The site on this target, a DnaJ domain protein from Nitratifractor, posed a problem of mixed chemistry. Its helices presented aromatic and aliphatic surface among acidic and basic side chains, next to a loop bearing histidine, proline and aspartate. A binder had to cover the nonpolar parts without stranding the polar groups around them.

Target sequence: MDIRKALEILGLPSLVTRREIKERYRQLARRYHPDRDEGDAARMGEINRAYETLMEYVENFRFRFDEEEINRHNPQASLNDKFKM

Starting binder, a 94-residue minibinder: GPSWRSQLFALSNEIAVVLARFRRAGLGGSPDSRRLSRVSHAIFNVLVLDPDEAGEALERLRDLGRELAPRIRDPEARALAERAAEVAEEALRQ

Predicted structure:
Amino acid sequence: MDIRKALEILGLPSLVTRREIKERYRQLARRYHPDRDEGDAARMGEINRAYETLMEYVENFRFRFDEEEINRHNPQASLNDKFKM
Amino acid sequence: GPSWRSQLFALSNEIAVVLARFRRAGLGGSPDSRRLSRVSHAIFNVLVLDPDEAGEALERLRDLGRELAPRIRDPEARALAERAAEVAEEALRQ
Repeated sequence: MDIRKALEILGLPSLVTRREIKERYRQLARRYHPDRDEGDAARMGEINRAYETLMEYVENFRFRFDEEEINRHNPQASLNDKFKM
Repeated sequence: GPSWRSQLFALSNEIAVVLARFRRAGLGGSPDSRRLSRVSHAIFNVLVLDPDEAGEALERLRDLGRELAPRIRDPEARALAERAAEVAEEALRQ
């Protein structure tokens, strides 16, 4: 499933934490569970597919730990480089 | 993620289809429907956890599926409850 569609199905913004994805899934699963009067098997199926898509993306995401990324998050490392003459 | 997690997502989808079939047939309150619904909720309780935190929820799913499957008369629903217990047992061995 396309990531953009998965975000839309779960009603999530483009900037989210892993914890926020899980909490939204829990809310939707409670609301649309097939045993409820408002339950919808097709809707719940879409919610499951979207959640699986996003969690697989997050699990396999490659974080960068090169010097540029380290310096962006740790200004002291960048300052240390300036004094290595 | 782990293959057992993907199998539980697939089972959740298959169970949802069977529960909808029960509801359309006027069997939404039947013992089979209630038992299968409990298995479905137990699956969701596993799926919302990280794999390394899911051990206790997997044990509950395995035990629930083993308890309820023999009491389900609908063959399709019974098979799904049995598979849920089997997937949970395989996950616990890993």

All structures and outcomes here were computed predictions about the interface, not measurements. A script chose the changes, and each step was compared with the baseline, the best design up to that point.

At the start, the binder's helix 1 ran from the target's N48, Y51 and E52 to its loop residue P34. Helix 2 faced the target's H33, D35, Y25 and R26, and the binder's D50 paired with the target's R18 and K22.

## Step 1: L47Y

With L47Y, the binder was predicted to hold the target less tightly. L47, on helix 2, had hydrogen-bonded through its backbone to the target's Y51. Tyrosine could offer the same backbone, so its bulk may have been the difficulty, but the variant could not be placed reliably enough to tell.

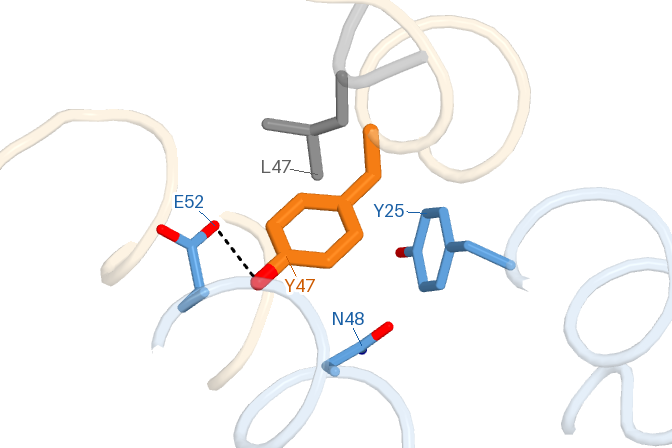
L47Y near the target's Y25, N48 and E52, with the old side chain in gray, the new one in orange and target residues in blue. The close-ups each come from a single predicted structure, whose polar contacts are dashed; the text counts only contacts that most of the models share.

## Step 2: A20V/H41D

A20V/H41D did essentially nothing to predicted binding, and the baseline stayed. On helix 1, A20 had only grazed the target's A41, whereas valine packed against P34. On helix 2, H41 had rested on the target's H33 and hydrogen-bonded to D35; aspartate bonded to H33 instead. The binder's S40 and F44 lost their contacts with H33, and S37 its packing on D35, so gains and losses may have cancelled.

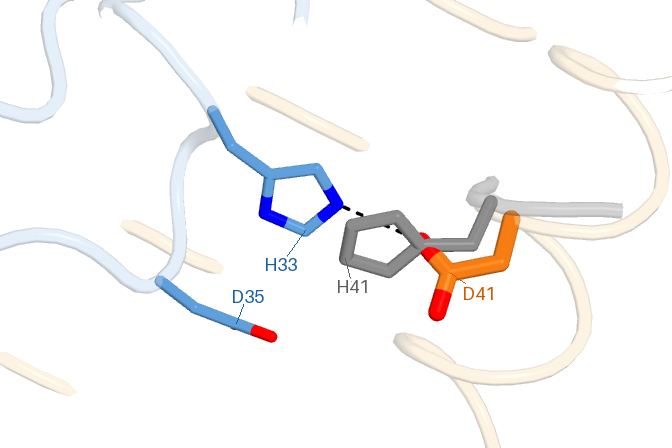
H41D beside the target's H33 and D35.

## Step 3: H41N/F44W

H41N/F44W was predicted to be highly detrimental to binding. The binder's F44 had sat against the target's Y25, H33 and M44, one helical turn from H41. No dependable arrangement emerged for the variant. Tryptophan may have been too large there, but the loss of the histidine could equally have contributed.

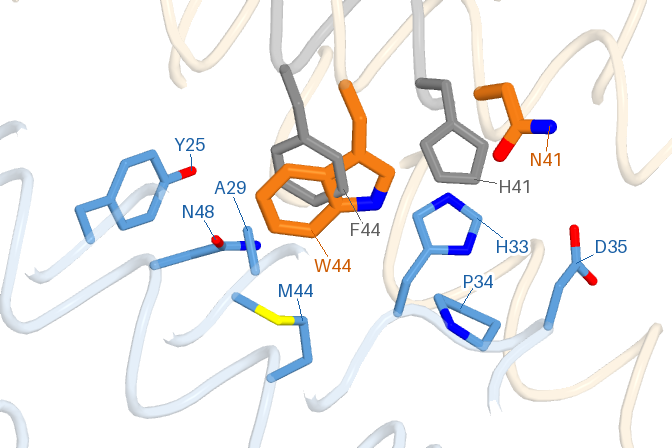
F44W and H41N among target residues including Y25, H33, D35 and M44.

## Step 4: S40Y

Modelled binding after S40Y was weaker. S40, on helix 2, had hydrogen-bonded to the target's H33. Tyrosine put a large ring in place of that small polar side chain, and the resulting complex was too uncertain to show what the ring touched.

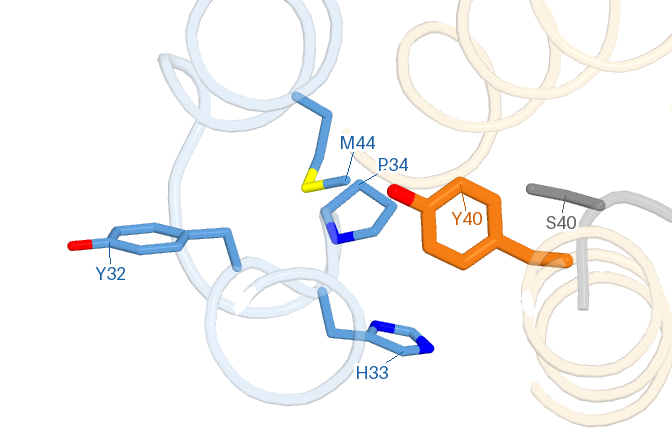
S40Y with the target's Y32, H33, P34 and M44.

## Step 5: F9W

With F9W, the binder was expected to bind far less avidly. F9, on helix 1, had packed against the target's N48, Y51 and E52. The variant had no trustworthy binding geometry, suggesting that a spot that held a phenyl ring could not take the wider indole.

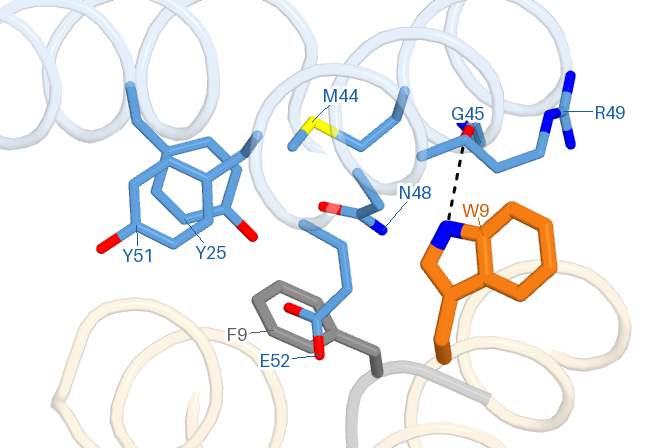
F9W among target residues including N48, Y51 and E52.

## Step 6: V17A/H41D

V17A/H41D reduced predicted binding. V17, on helix 1, had lightly brushed the target's A41, and alanine offered less nonpolar surface. The model could not settle on a position for this binder. Since H41D had been tolerated alongside A20V, suspicion fell partly on V17A, although it was not tested alone.

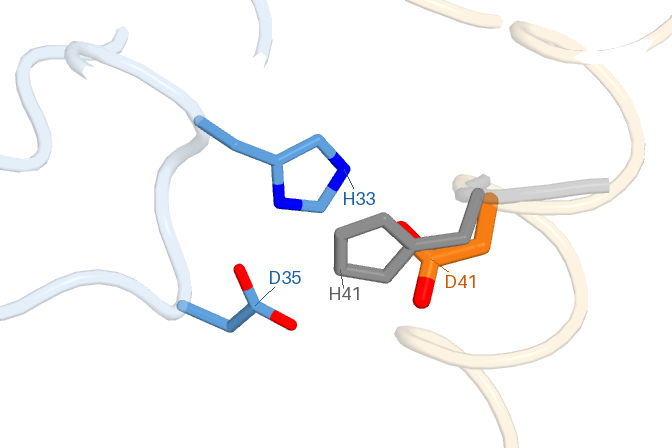
H41D with the target's H33 and D35.

## Step 7: S40I

S40I was computed to be detrimental to binding. Isoleucine could not reproduce the serine's hydrogen bond to the target's H33, and the docking was again uncertain. Neither larger side chain at position 40 had helped the starting binder by itself.

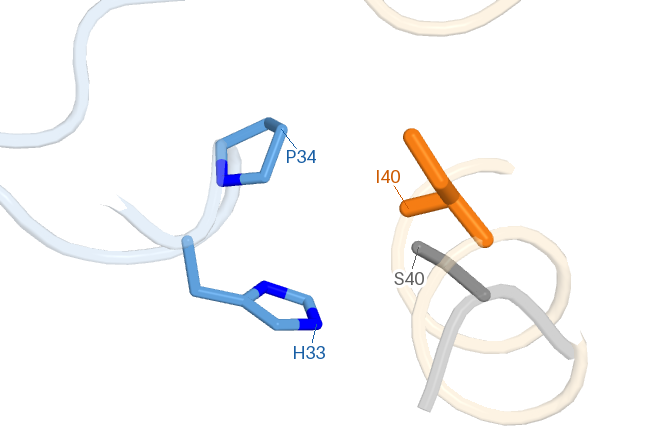
S40I next to the target's H33 and P34.

## Step 8: A20V/S40Y

Predicted binding after A20V/S40Y was much stronger, and this variant became the baseline. V20 packed on the target's P34, while Y40 traded the serine's hydrogen bond for packing on both H33 and P34. Elsewhere, the binder's R5 gained a salt bridge to E59 and F44 reached R26. Against that, the binder's D50 came near the like-charged E59, H41 and S37 each lost a contact with D35, and F44 left H33.

S40Y alone had hurt, and A20V with H41D had been neutral, so the benefit appeared to depend on the pairing. Plausibly, valine and tyrosine together enclosed the nonpolar proline ring from both helices.

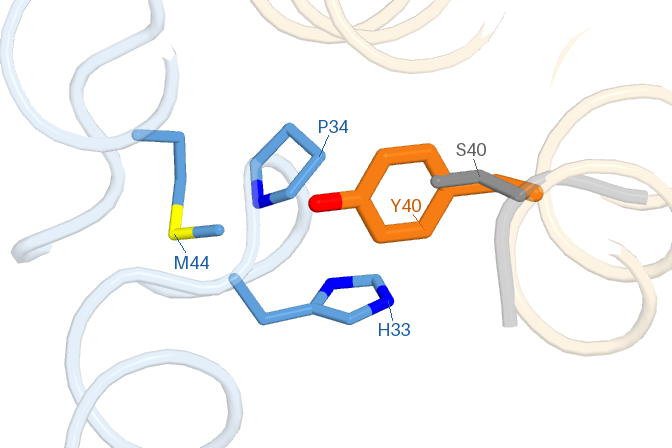
S40Y with the target's H33, P34 and M44.

## Step 9: L19N

With L19N, the binder was predicted to grip the target much more weakly. L19, on helix 1, had also packed on the target's P34. Asparagine is shorter and polar, a poor partner for a proline ring, which may explain why no convincing complex formed.

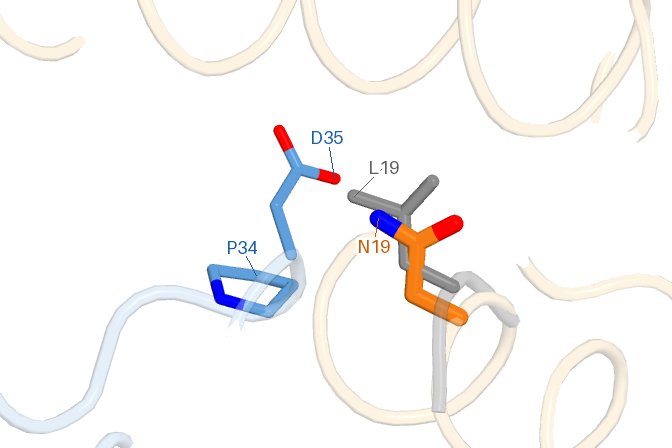
L19N beside the target's P34 and D35.

## Step 10: L11V

L11V improved predicted binding and was carried into the baseline. Neither leucine nor valine at this helix 1 position made a lasting contact with the target. The contacts therefore did not explain the gain, and an effect on the binder's own packing remained a guess.

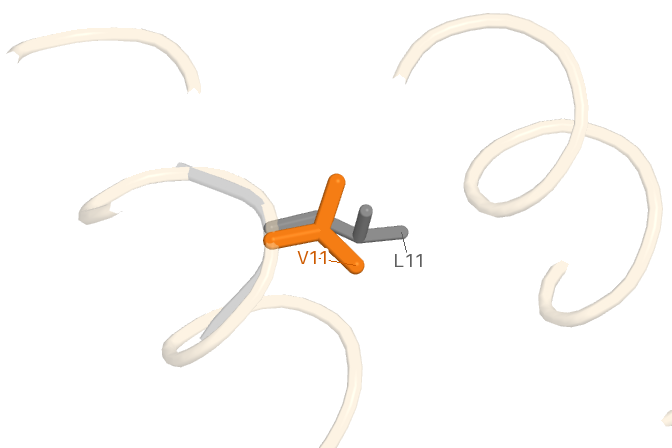
L11V, with no target residue close enough to be drawn.

## Step 11: G1R/Y40I

G1R/Y40I was predicted to be severely detrimental. The backbone of the binder's G1 had hydrogen-bonded to the target's E56, whereas arginine found no steady partner. I40 kept the packing on H33 but not on P34. The binder's V20 also left P34, R5 lost E59, and R23 lost its bond to the R36 backbone. New contacts from S12 to N48 and F44 to M44 did not compensate. The loosening around P34 fitted the idea that Y40 and V20 cooperated, though G1R may have shared the blame.

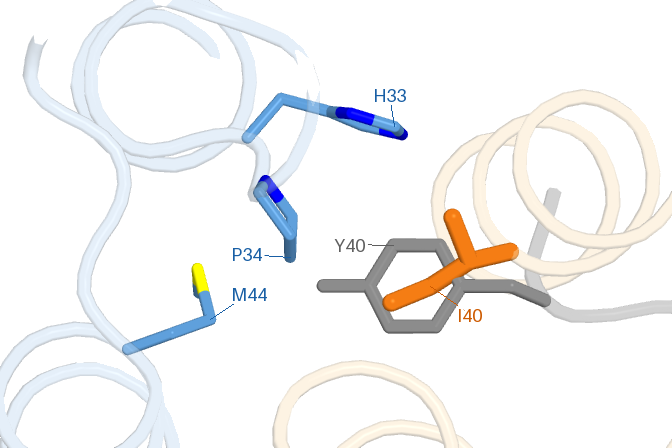
Y40I with the target's H33, P34 and M44.

## Step 12: R23T/V48Y

Computed binding after R23T/V48Y was far weaker. R23, on helix 1, had packed on the target's R36 and hydrogen-bonded to the backbone of P34, R36 and G39, a reach that threonine lacked. V48, on helix 2, had packed on the target's Y25 and R26, where tyrosine may have been crowded. With the binder's placement unresolved, the effects could not be separated.

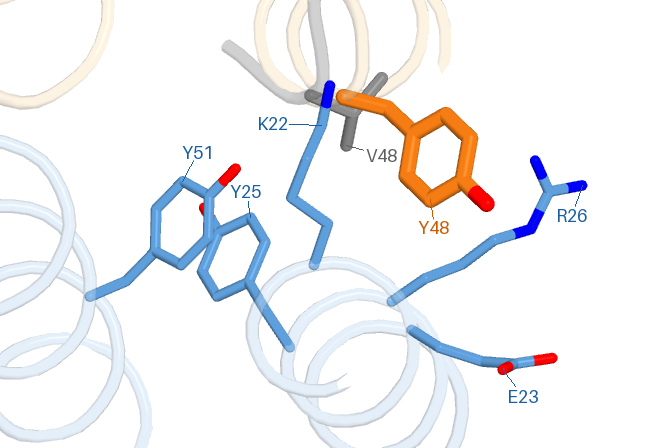
V48Y among target residues including K22, Y25 and R26.

## Step 13: R23A/L49E

With R23A/L49E, the binder was expected to bind much less avidly. Alanine removed the arginine's side-chain hydrogen bonds to the target loop. The binder's loop residue L49 had only skimmed the target's K22, and glutamate, though opposite in charge to that lysine, brought no rescue: the complex was poorly defined. Both variants lacking R23 had fared badly, which implicated it without isolating it.

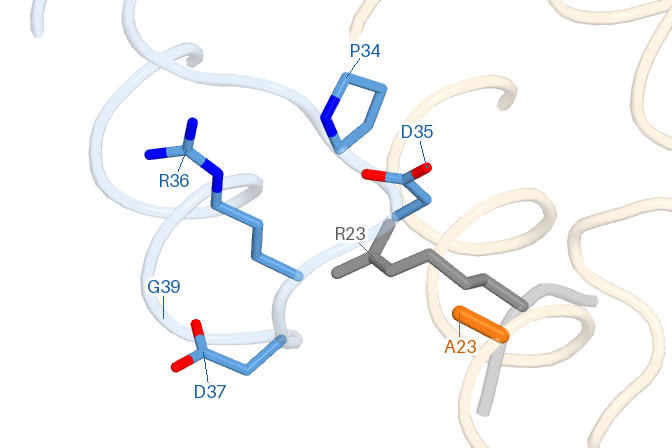
R23A beside the target's P34, D35, R36, D37 and G39.

## Step 14: R5K

R5K sharply reduced predicted binding. R5, on helix 1, had formed a salt bridge with the target's E59. Lysine kept the charge but held no steady contact, and the backbone bond from the binder's L47 to Y51 also went. Arginine's longer reach and broad guanidinium group probably mattered beyond charge alone.

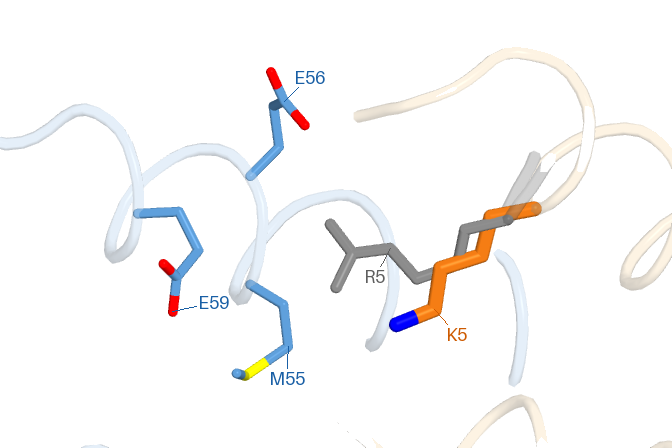
R5K near the target's M55, E56 and E59.

## Step 15: D50E

D50E was predicted to be detrimental to binding. Glutamate at this binder loop position kept the salt bridges to the target's R18 and K22, added packing on both, and remained close to the acidic E59. The contacts gave no clear reason for the loss, though a longer, more flexible side chain may have cost more to hold in place.

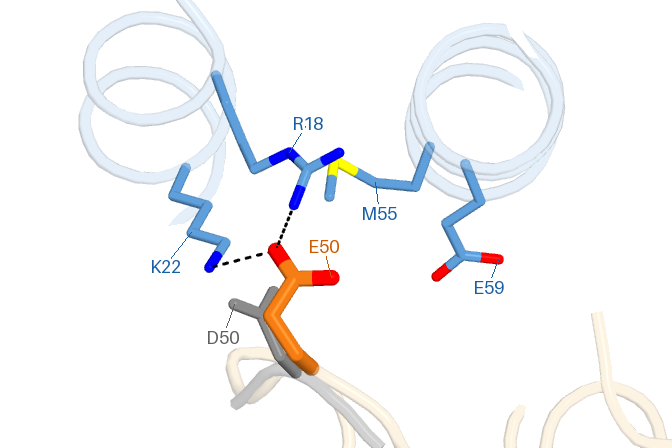
D50E with the target's R18, K22, M55 and E59.

## Step 16: R5F

Modelled binding after R5F was weaker. Phenylalanine gave up the salt bridge to the target's E59 and found no stable replacement. The binder's V48 gained a backbone bond to K22, and D50 was no longer close to E59, which might explain why the loss was milder than with lysine.

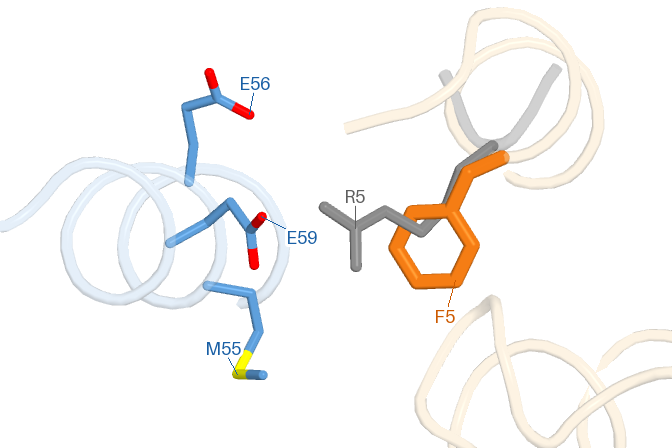
R5F near the target's M55, E56 and E59.

## Step 17: H41D

With H41D, the binder was predicted to bind more avidly, and the change joined the baseline. H41 had by now both packed on and hydrogen-bonded to the target's H33; aspartate kept only the hydrogen bond. The binder's R23 gained packing on D35, and V48 a backbone bond to K22.

This change had brought no gain in steps 2 and 6, where position 40 was serine. With Y40 covering H33, the histidine's packing may have become dispensable, leaving a compact hydrogen-bond acceptor as the better fit.

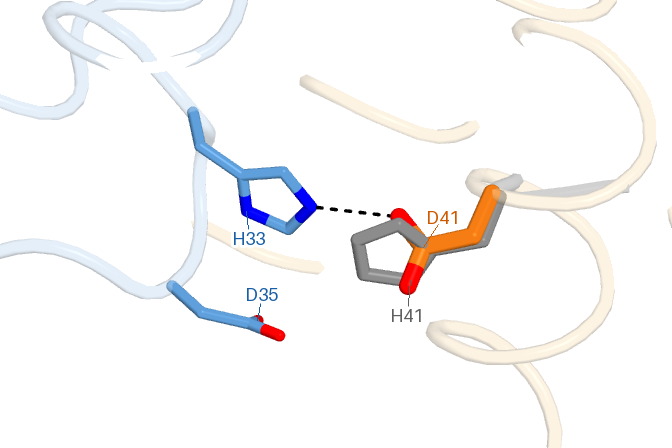
H41D alongside the target's H33 and D35.

## Step 18: F9L

F9L left predicted binding essentially unchanged and was not kept. Leucine still packed on the target's N48 and E52 but not on Y51. The binder's R5 switched its salt bridge from E59 to E52, S6 lost its bond to E52, and V48 replaced L47 as the backbone partner of Y51. Position 9 thus seemed to tolerate a smaller hydrophobic residue better than a larger one.

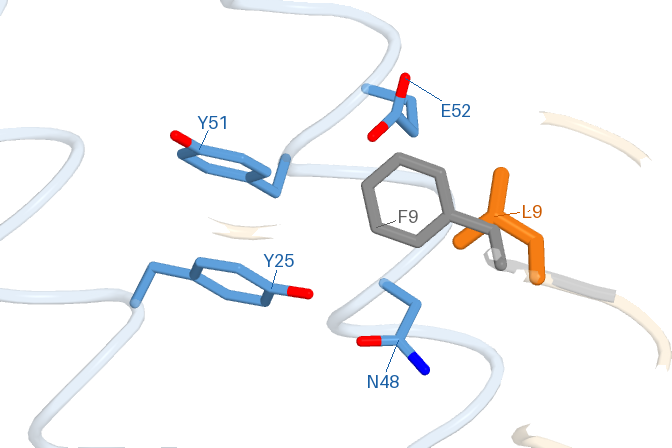
F9L with the target's Y25, N48, Y51 and E52.

## Step 19: A16V/S37A

A16V/S37A was computed to be detrimental to binding. On helix 1, valine kept alanine's packing on the target's P34 and A41 and added M44. On helix 2, alanine lost the serine's hydrogen bond to D35 and hardly reached that residue. The binder's V48 also lost its bond to K22. Either crowding at position 16 or the missing hydroxyl could have been responsible.

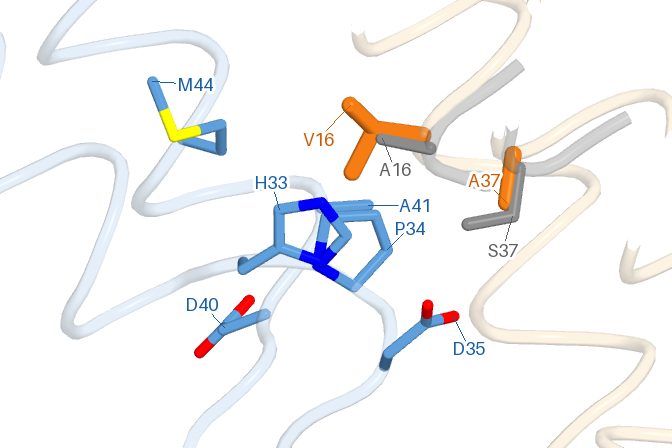
A16V and S37A among target residues including P34, D35, A41 and M44.

## The final design

The best design was that of step 17, carrying L11V/A20V/S40Y/H41D. Its interface was modelled with confidence, and its predicted binding was far better than that of the starting binder.

Final sequence: GPSWRSQLFAVSNEIAVVLVRFRRAGLGGSPDSRRLSRVYDAIFNVLVLDPDEAGEALERLRDLGRELAPRIRDPEARALAERAAEVAEEALRQ

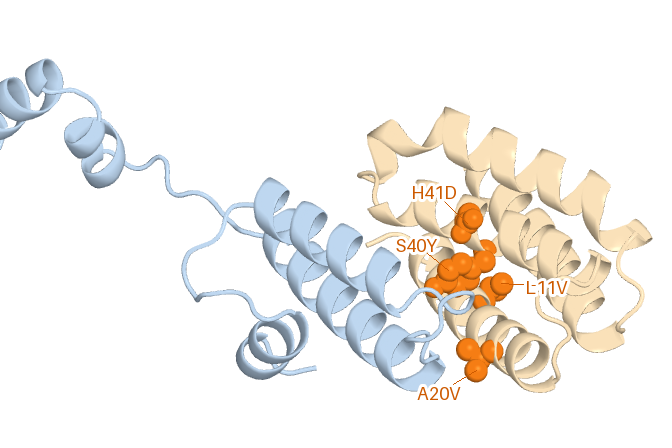
The whole final complex, with the target in pale blue, the binder in pale orange and the side chains that differ from the start as orange spheres.

## What this target wanted

The predictions favored nonpolar cover for the target's P34, supplied by the binder's A16, L19, V20 and Y40, with the tyrosine also lying on H33. Valine at 20 and tyrosine at 40 were favored as a pair. Polar groups surrounded this patch: R23 bonded to the target loop's backbone, S37 to D35, and D41 to H33, the aspartate helping only once that pair was present.

Along the target's helices, the predictions favored medium-sized hydrophobic residues: phenylalanine or leucine at binder position 9, against N48 and E52, with F44 and V48 retained near Y25 and R26. The charged contacts were particular, preferring arginine at 5 for E56 and E59, and aspartate at 50 for R18 and K22. Valine at 11 helped without any steady target contact.

The predictions argued against larger aromatics at binder positions 9 and 47, a polar residue at 19, isoleucine at 40, and even the charge-preserving R5K and D50E. Shortening R23 or enlarging F44 or V48 also looked unfavorable, though those changes were only tested in combinations.